# Side-chain swaps in a minibinder against an archaeal eL8/eL30/eS12/Gadd45 domain protein

The binder covered a patch of the target where a loop bearing proline and phenylalanine lay among serines and positively charged lysines. The target was a ribosomal protein eL8/eL30/eS12/Gadd45 domain-containing protein from unclassified Candidatus Bathyarchaeota, and the binder was a helical minibinder of 87 residues. All structures and effects on binding described here were computed, not measured.

Target sequence: MDVEKVIKSADTSGRMFLGSKKAMDAAKSGRAVVLILSSNCPPKTVNSVQRHAHLSNIPVCIYPSTSADLGMICGKPFSVSAVTIRSLSDQGLLQALERERDLAPEERK

Starting binder sequence: DDEYLERAVNSPDPVREVAYVLIEAVLNDYEESIRRIAEKLKEKFGDEAREKFRRVIEVAYEYLKEEAPPDEVEEFLKVARKVLEEL

Predicted starting complex, target first:
């Protein structure tokens, strides 16, 4: 998954939220198309988000670098360990995420 | 993380850089981070720490009011002001 493309698409529409509190809320409510976590997101947070997102059939993507780098991708001067994508305008990206949603959770890991 | 905080306090603009650390802590609900940040400021800046922390809170608030729910922002301010008064 191209995390930078997804974030760029969501950012221009204001359909992106920052922080693990928002990501957990979205994982529990099912109100996201994808959740993105940094590689250095605390393991307790990762495990909990993944469990709830699995039950809500939301794909979770691990960004392969730090929360500082993820923050820079989001256009913020501060570190961001989790990003919630509520919706996307790019139909190709949305279709790719919908395919991931249809896969067994084991395959998404 | 203590490493990021250490870099922030030693930076050319410690108020702004420490505010970025504080914003991350609030958005991710990292417990005890507000108090640790204040303690690091006191260690680094001594008698100037209270005023610097007040400015840090102001910078963090400007970002948080757009990034966090209003009730979370209010709780952040309550805790941060309490820590400020103890500093």
């Amino acid at each position: 998954m191209d995390v930078e493309k997804v974030i760029k698409s969501a950012d221009t529409s204001g359909r992106m939220f920052l922080g693990s509190k928002k990501a957990m809320d979205a994982a529990k409510s099912g109100r996201a198309v994808v959740l993105i976590l940094s590689s250095n997101c605390p393991p307790k947070t990762v495990n909990s988000v993944q469990r709830h997102a699995h039950l809500s059939n939301i794909p979770v993507c691990i960004y392969p670098s730090t929360s500082a780098d993820l923050g820079m991708i989001c256009g913020k001067p501060f570190s961001v360990s989790a990003v919630t994508i509520r919706s996307l305008s790019d139909q190709g990206l949305l279709q790719a995420l919908e395919r991931e949603r249809d896969l067994a959770p084991e395959e998404r890991k | 993380d203590d490493e990021y905080l250490e870099r922030a306090v030693n930076s050319p603009d410690p108020v702004r850089e420490v505010a970025y650390v504080l914003i991350e802590a609030v958005l991710n609900d990292y417990e005890e981070s507000i108090r640790r940040i204040a303690e690091k400021l006191k260690e680094k800046f001594g008698d100037e720490a209270r005023e610097k922390f007040r400015r840090v809170i102001e910078v963090a608030y400007e970002y948080l009011k757009e990034e966090a729910p209003p009730d979370e922002v209010e709780e952040f301010l309550k805790v941060a002001r309490k820590v400020l008064e103890e500093l």

In the starting model, the binder's Tyr20, Ile23, Leu27 and Tyr63 gathered around target Phe78, with both tyrosines also touching Pro77. Binder Glu24 rested against target Ser79, and binder Asn28 hydrogen-bonded to target Ser20. The binder's Glu67 and Glu72 formed salt bridges with target Lys76 and Lys21, respectively.

1. With glutamate 24 swapped to threonine and tyrosine 63 to arginine, the binder was predicted to grip the target worse than the starting design. Glu24, in the binder's second helix, had lain against target Ser79, and Tyr63, in its fourth, against target Pro77 and Phe78. The variant could not be placed reliably. Losing an aromatic ring beside nonpolar residues may have hurt, but the swaps were not tested separately.

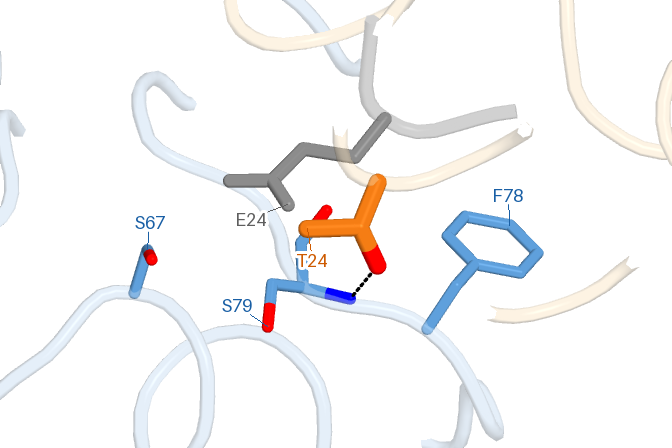
Glutamate 24 to threonine near target Ser67, Phe78 and Ser79, with the old side chain gray, the new one orange and target residues blue. Each close-up shows one of several predicted models, with close polar atoms joined by dashes; the text follows the consensus of the predictions, so the two can differ.

2. Once glutamate 24 was changed to lysine and glutamate 72 to methionine, binding was expected to decrease relative to the starting design. Methionine could not keep the salt bridge from the binder's fifth helix to target Lys21, and lysine added positive charge facing a lysine-rich surface. Either could have mattered, and no trustworthy model of the complex emerged to distinguish them.

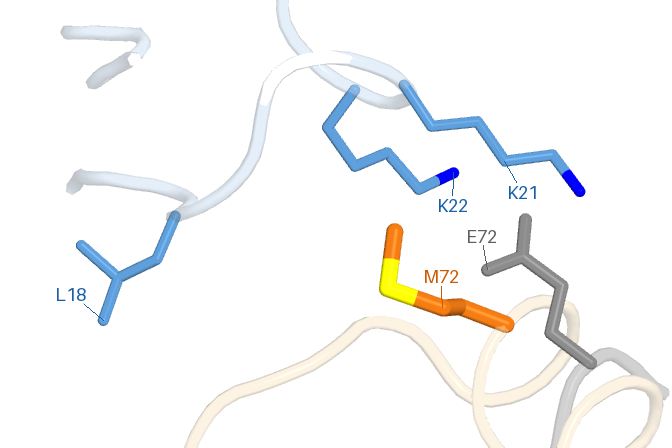
Glutamate 72 to methionine, with target Leu18, Lys21 and Lys22.

3. The complex with the asparagine 28 to aspartate variant was predicted to hold together far more tightly than the starting one. From the second helix, Asn28 had hydrogen-bonded only to target Ser20. Asp28 lost the bond made by its own backbone, kept those to the serine's backbone and side chain, and also reached target Ser81. Binder Glu72 gained a salt bridge to target Lys22. Linking the two serines plausibly anchored the helix better, and the swap was carried forward.

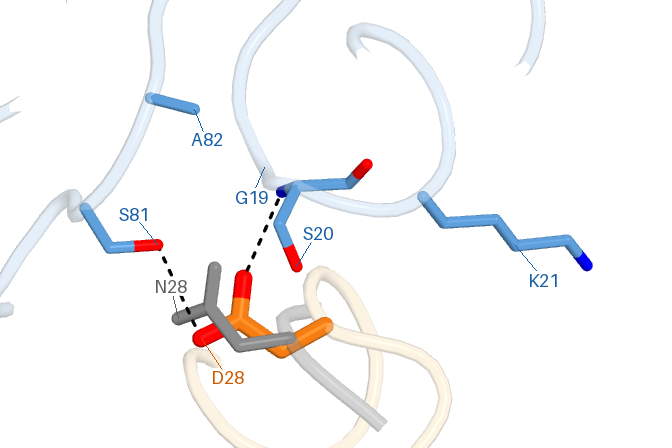
Asparagine 28 to aspartate, with target Ser20, Lys21, Ser81 and their neighbors.

4. With isoleucine 23 swapped to valine, the modelled binder gripped the target better than the best design so far. Both side chains, in the second helix, lay against target Phe78. Binder Glu67 now touched that ring too, although binder Glu72 lost its bridge to target Lys22. Valine, one carbon smaller, may have let the ring settle more comfortably. This swap was also kept.

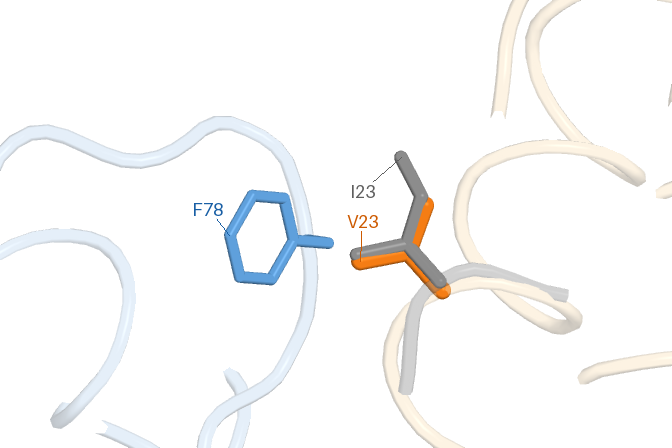
Isoleucine 23 to valine beside target Phe78.

5. Once glutamate 67 was changed to tryptophan, binding was expected to fall sharply below that of the best design so far. Glu67, in the fourth helix, had paired with target Lys76 and touched Phe78. The variant had no dependable placement, but a bulky, neutral ring could not preserve the salt bridge and may have crowded the target loop.

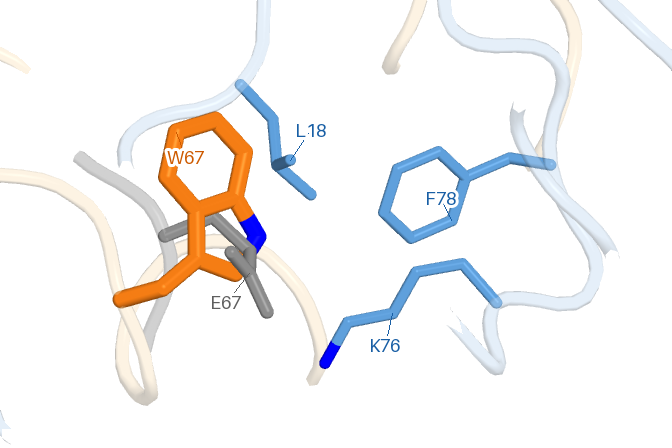
Glutamate 67 to tryptophan, laid onto the earlier design's pose, with target Leu18, Lys76 and Phe78.

6. The variant combining valine 23 to glycine with leucine 77 to phenylalanine was predicted to bind much less tightly than the best design so far. Binder Val23 had touched target Phe78, whereas Leu77, in the binder's fifth helix, had no consistent partner on the target. The new arrangement was uncertain. Glycine could have left a hollow and loosened its helix, or phenylalanine could have disturbed the binder's own packing.

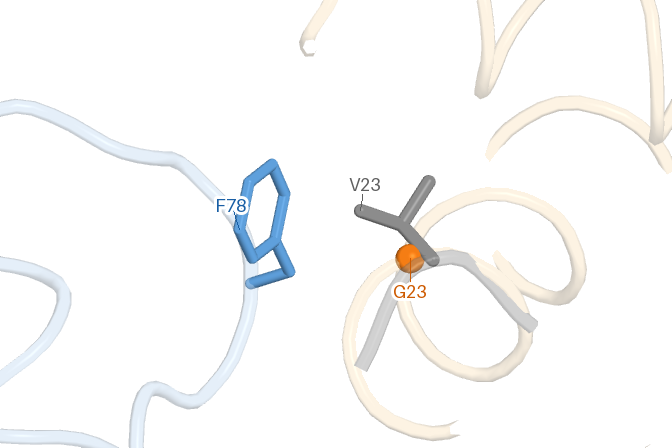
Valine 23 to glycine beside target Phe78.

7. With tyrosine 4 swapped to glutamate and alanine 68 to leucine, the binder's predicted grip improved on the best design so far. In the first helix, Tyr4 had only grazed target Asn40, Ser67 and Ser79, whereas Glu4 hydrogen-bonded to Ser79. In a binder loop, Leu68 brushed target Lys22, where alanine had made no lasting contact. Binder Glu72 regained its bridge to Lys22, while binder Glu67 and Pro69 eased away from target Phe78 and Lys22, respectively. The new polar contacts may have helped, but neither swap could take sole credit. Both were carried forward.

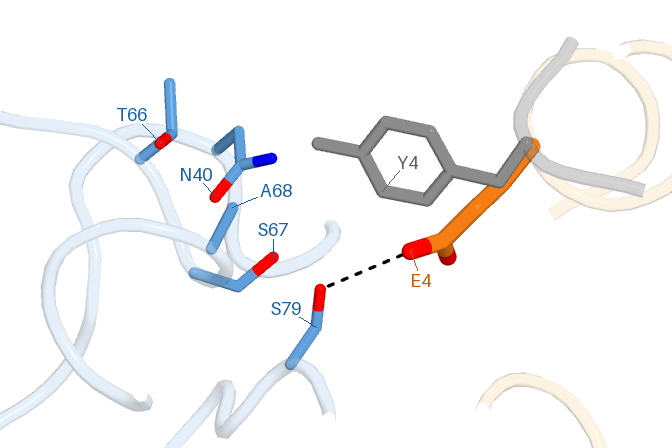
Tyrosine 4 to glutamate, with target residues including Asn40, Ser67 and Ser79.

8. Once glutamate 24 was changed to leucine and glutamate 67 to arginine, binding was expected to drop far below that of the best design so far. The glutamates had contacted target Ser79 and Lys76, respectively, and their replacements could not be positioned with confidence. Arginine put a positive charge where a negative one had faced the lysine, so repulsion was a reasonable suspicion.

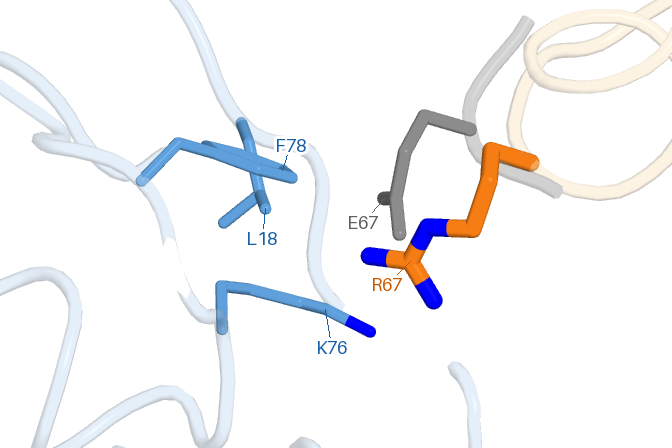
Glutamate 67 to arginine, with target Leu18, Lys76 and Phe78.

9. The complex carrying valine 23 to leucine and glutamate 72 to alanine was computed to be much weaker than that of the best design so far. Binder Leu23 still met target Phe78, and binder Asp28 gained packing against target Ser20, but Ala72 gave up the salt bridge to target Lys22. That loss, leucine's different shape, or both may have been responsible.

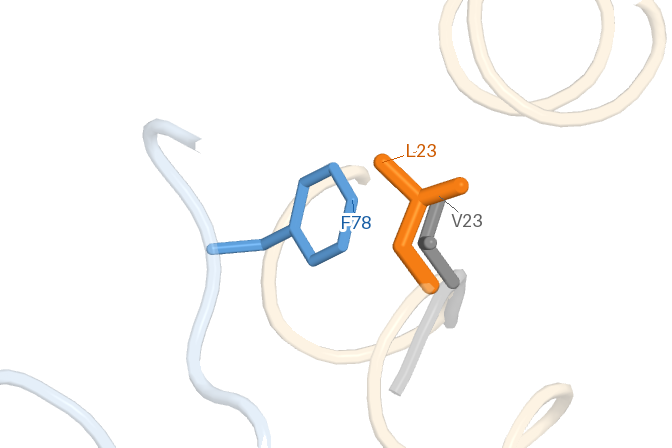
Valine 23 to leucine beside target Phe78.

10. With glutamate 66 swapped to lysine, the binder was predicted to grip about as well as the best design so far. Neither side chain at this fourth-helix position engaged the target steadily, which probably explained why a charge reversal was tolerated right beside binder Glu67. The swap was not kept.

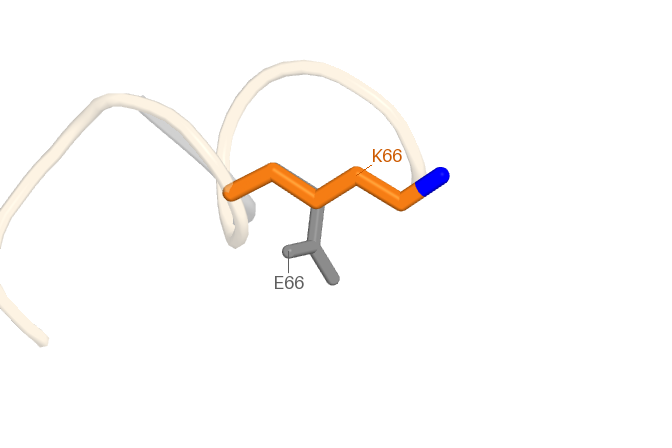
Glutamate 66 to lysine, with no target residue near enough to draw.

11. Once leucine 68 was changed to phenylalanine and proline 69 to alanine, binding was expected to decrease greatly relative to the best design so far. Both original loop residues had lightly touched target Lys22. Phe68 pressed more fully against it, Ala69 lost contact, and binder Leu27 reached target Leu18. These contacts did not explain the decline, though removing proline may have made the loop too flexible.

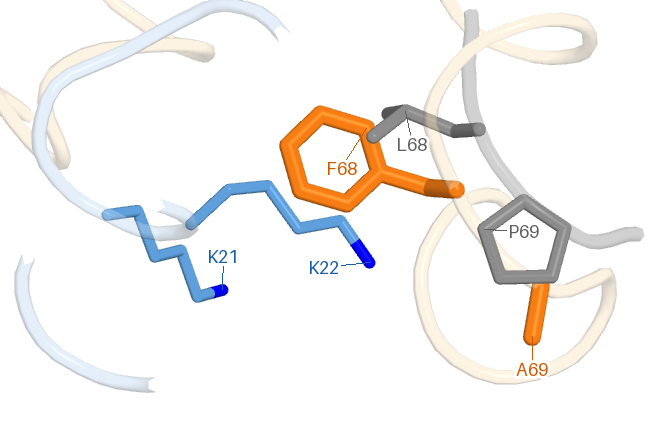
Leucine 68 to phenylalanine and proline 69 to alanine, with target Lys21 and Lys22.

12. The valine 59 to isoleucine variant was predicted to bind about as tightly as the best design so far. This fourth-helix position made no sustained contact with the target before or after, so the extra carbon apparently had little to offer. Valine stayed.

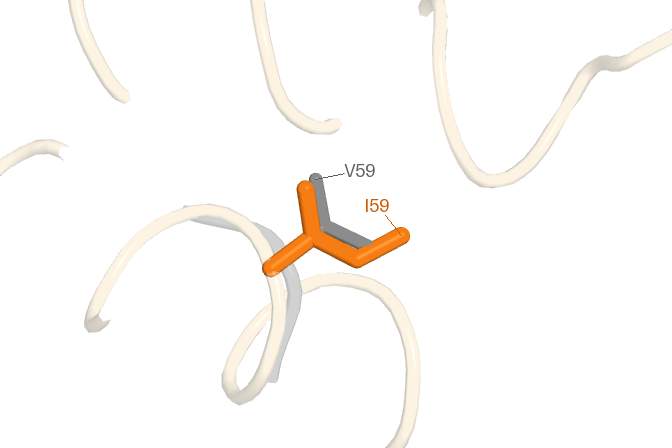
Valine 59 to isoleucine, with no target residue within drawing range.

13. With tyrosine 20 swapped to arginine, the modelled binder gripped worse than the best design so far. Arg20, in the second helix, retained tyrosine's contacts with target Pro77 and Phe78 and added a hydrogen bond to the Pro77 backbone. Binder Glu67 also touched Phe78 again. Despite these additions, a flat aromatic ring seemed to suit the nonpolar loop better than a flexible, charged chain.

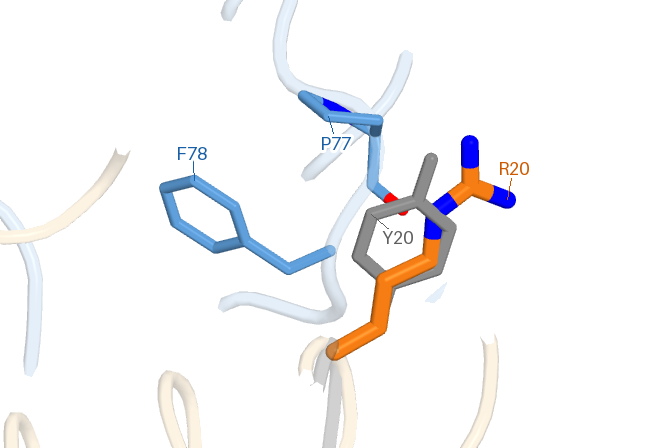
Tyrosine 20 to arginine, with target Pro77 and Phe78.

14. Once glutamate 4 was changed to threonine, binding was expected to stay roughly level with the best design so far. The shorter side chain lost the hydrogen bond to target Ser79 and found no steady replacement. That bond therefore seemed dispensable, and the gain in design 7 may have come from removing tyrosine or adding binder Leu68. Glutamate was retained.

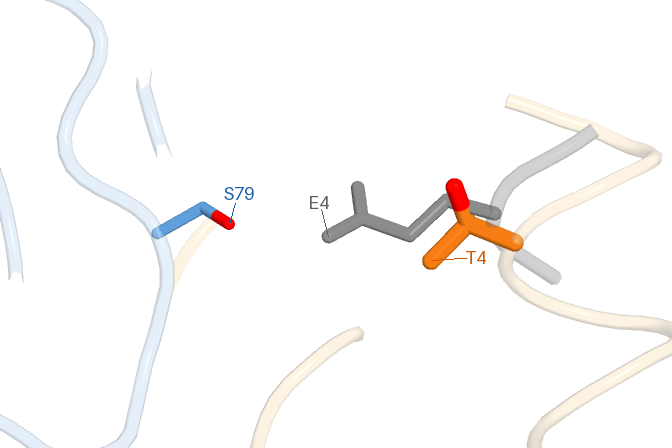
Glutamate 4 to threonine near target Ser79.

15. The complex with the glutamate 24 to leucine variant was predicted to be about as tight as that of the best design so far. Leucine rested on target Ser79 as glutamate had, suggesting that this contact needed no charge. The result also pointed to binder Arg67, alone or in combination, as the source of the large loss in design 8. Leucine was not adopted.

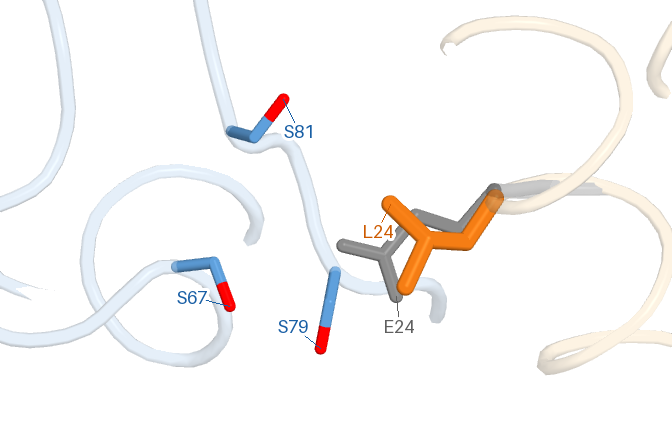
Glutamate 24 to leucine, with target Ser67, Ser79 and Ser81.

16. With aspartate 28 swapped to histidine, the binder's computed grip was about the same as that of the best design so far. Aspartate's side chain had hydrogen-bonded to target Ser20 and Ser81. Histidine instead lay against target Gly19, Ser20, Val80 and Ser81, bonding to Ser20 through its own backbone and to the Ser81 backbone through its ring. Engaging both serines thus appeared to matter more than negative charge. Aspartate remained.

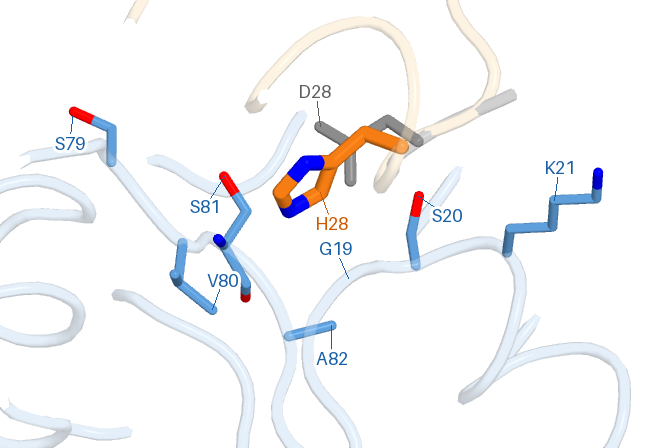
Aspartate 28 to histidine, with target residues including Gly19, Ser20, Val80 and Ser81.

The best overall was design 7, which had a confidently modelled interface and was predicted to bind far better than the start. It carried tyrosine 4 to glutamate, isoleucine 23 to valine, asparagine 28 to aspartate and alanine 68 to leucine.

Final binder sequence: DDEELERAVNSPDPVREVAYVLVEAVLDDYEESIRRIAEKLKEKFGDEAREKFRRVIEVAYEYLKEELPPDEVEEFLKVARKVLEEL

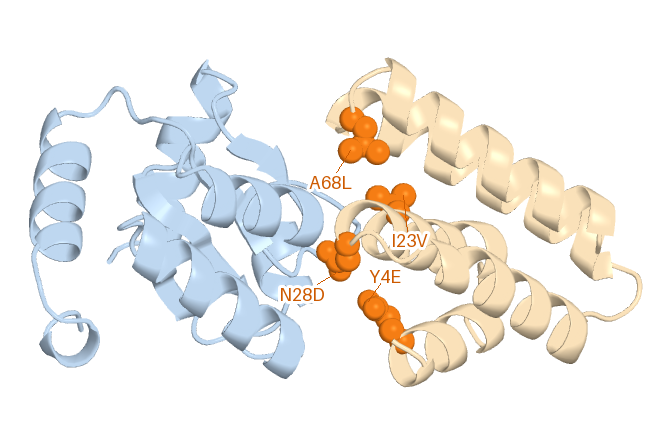
The whole final complex, with the target pale blue, the binder pale orange and side chains that differ from the start as orange spheres.

The predictions favored a binder that surrounded target Pro77 and Phe78 with nonpolar and aromatic side chains, supplied here by Tyr20, Val23, Leu27 and Tyr63. Tyrosine was preferred to arginine at binder position 20, and valine to isoleucine at 23, while Leu27 was never varied and Tyr63 never varied alone. At binder position 28, they favored a residue able to hydrogen-bond with both target Ser20 and Ser81, whether aspartate or histidine. They also favored glutamate at binder position 67, opposite target Lys76, and less certainly at 72, opposite target Lys22. Binder positions 4, 24, 59 and 66 tolerated the single swaps tried.

The models argued against tryptophan, and probably arginine, at binder position 67. On the weaker evidence of paired swaps, they also discouraged glycine or leucine at 23, removing the charge at 72, and combining Phe68 with Ala69 in the binder's loop.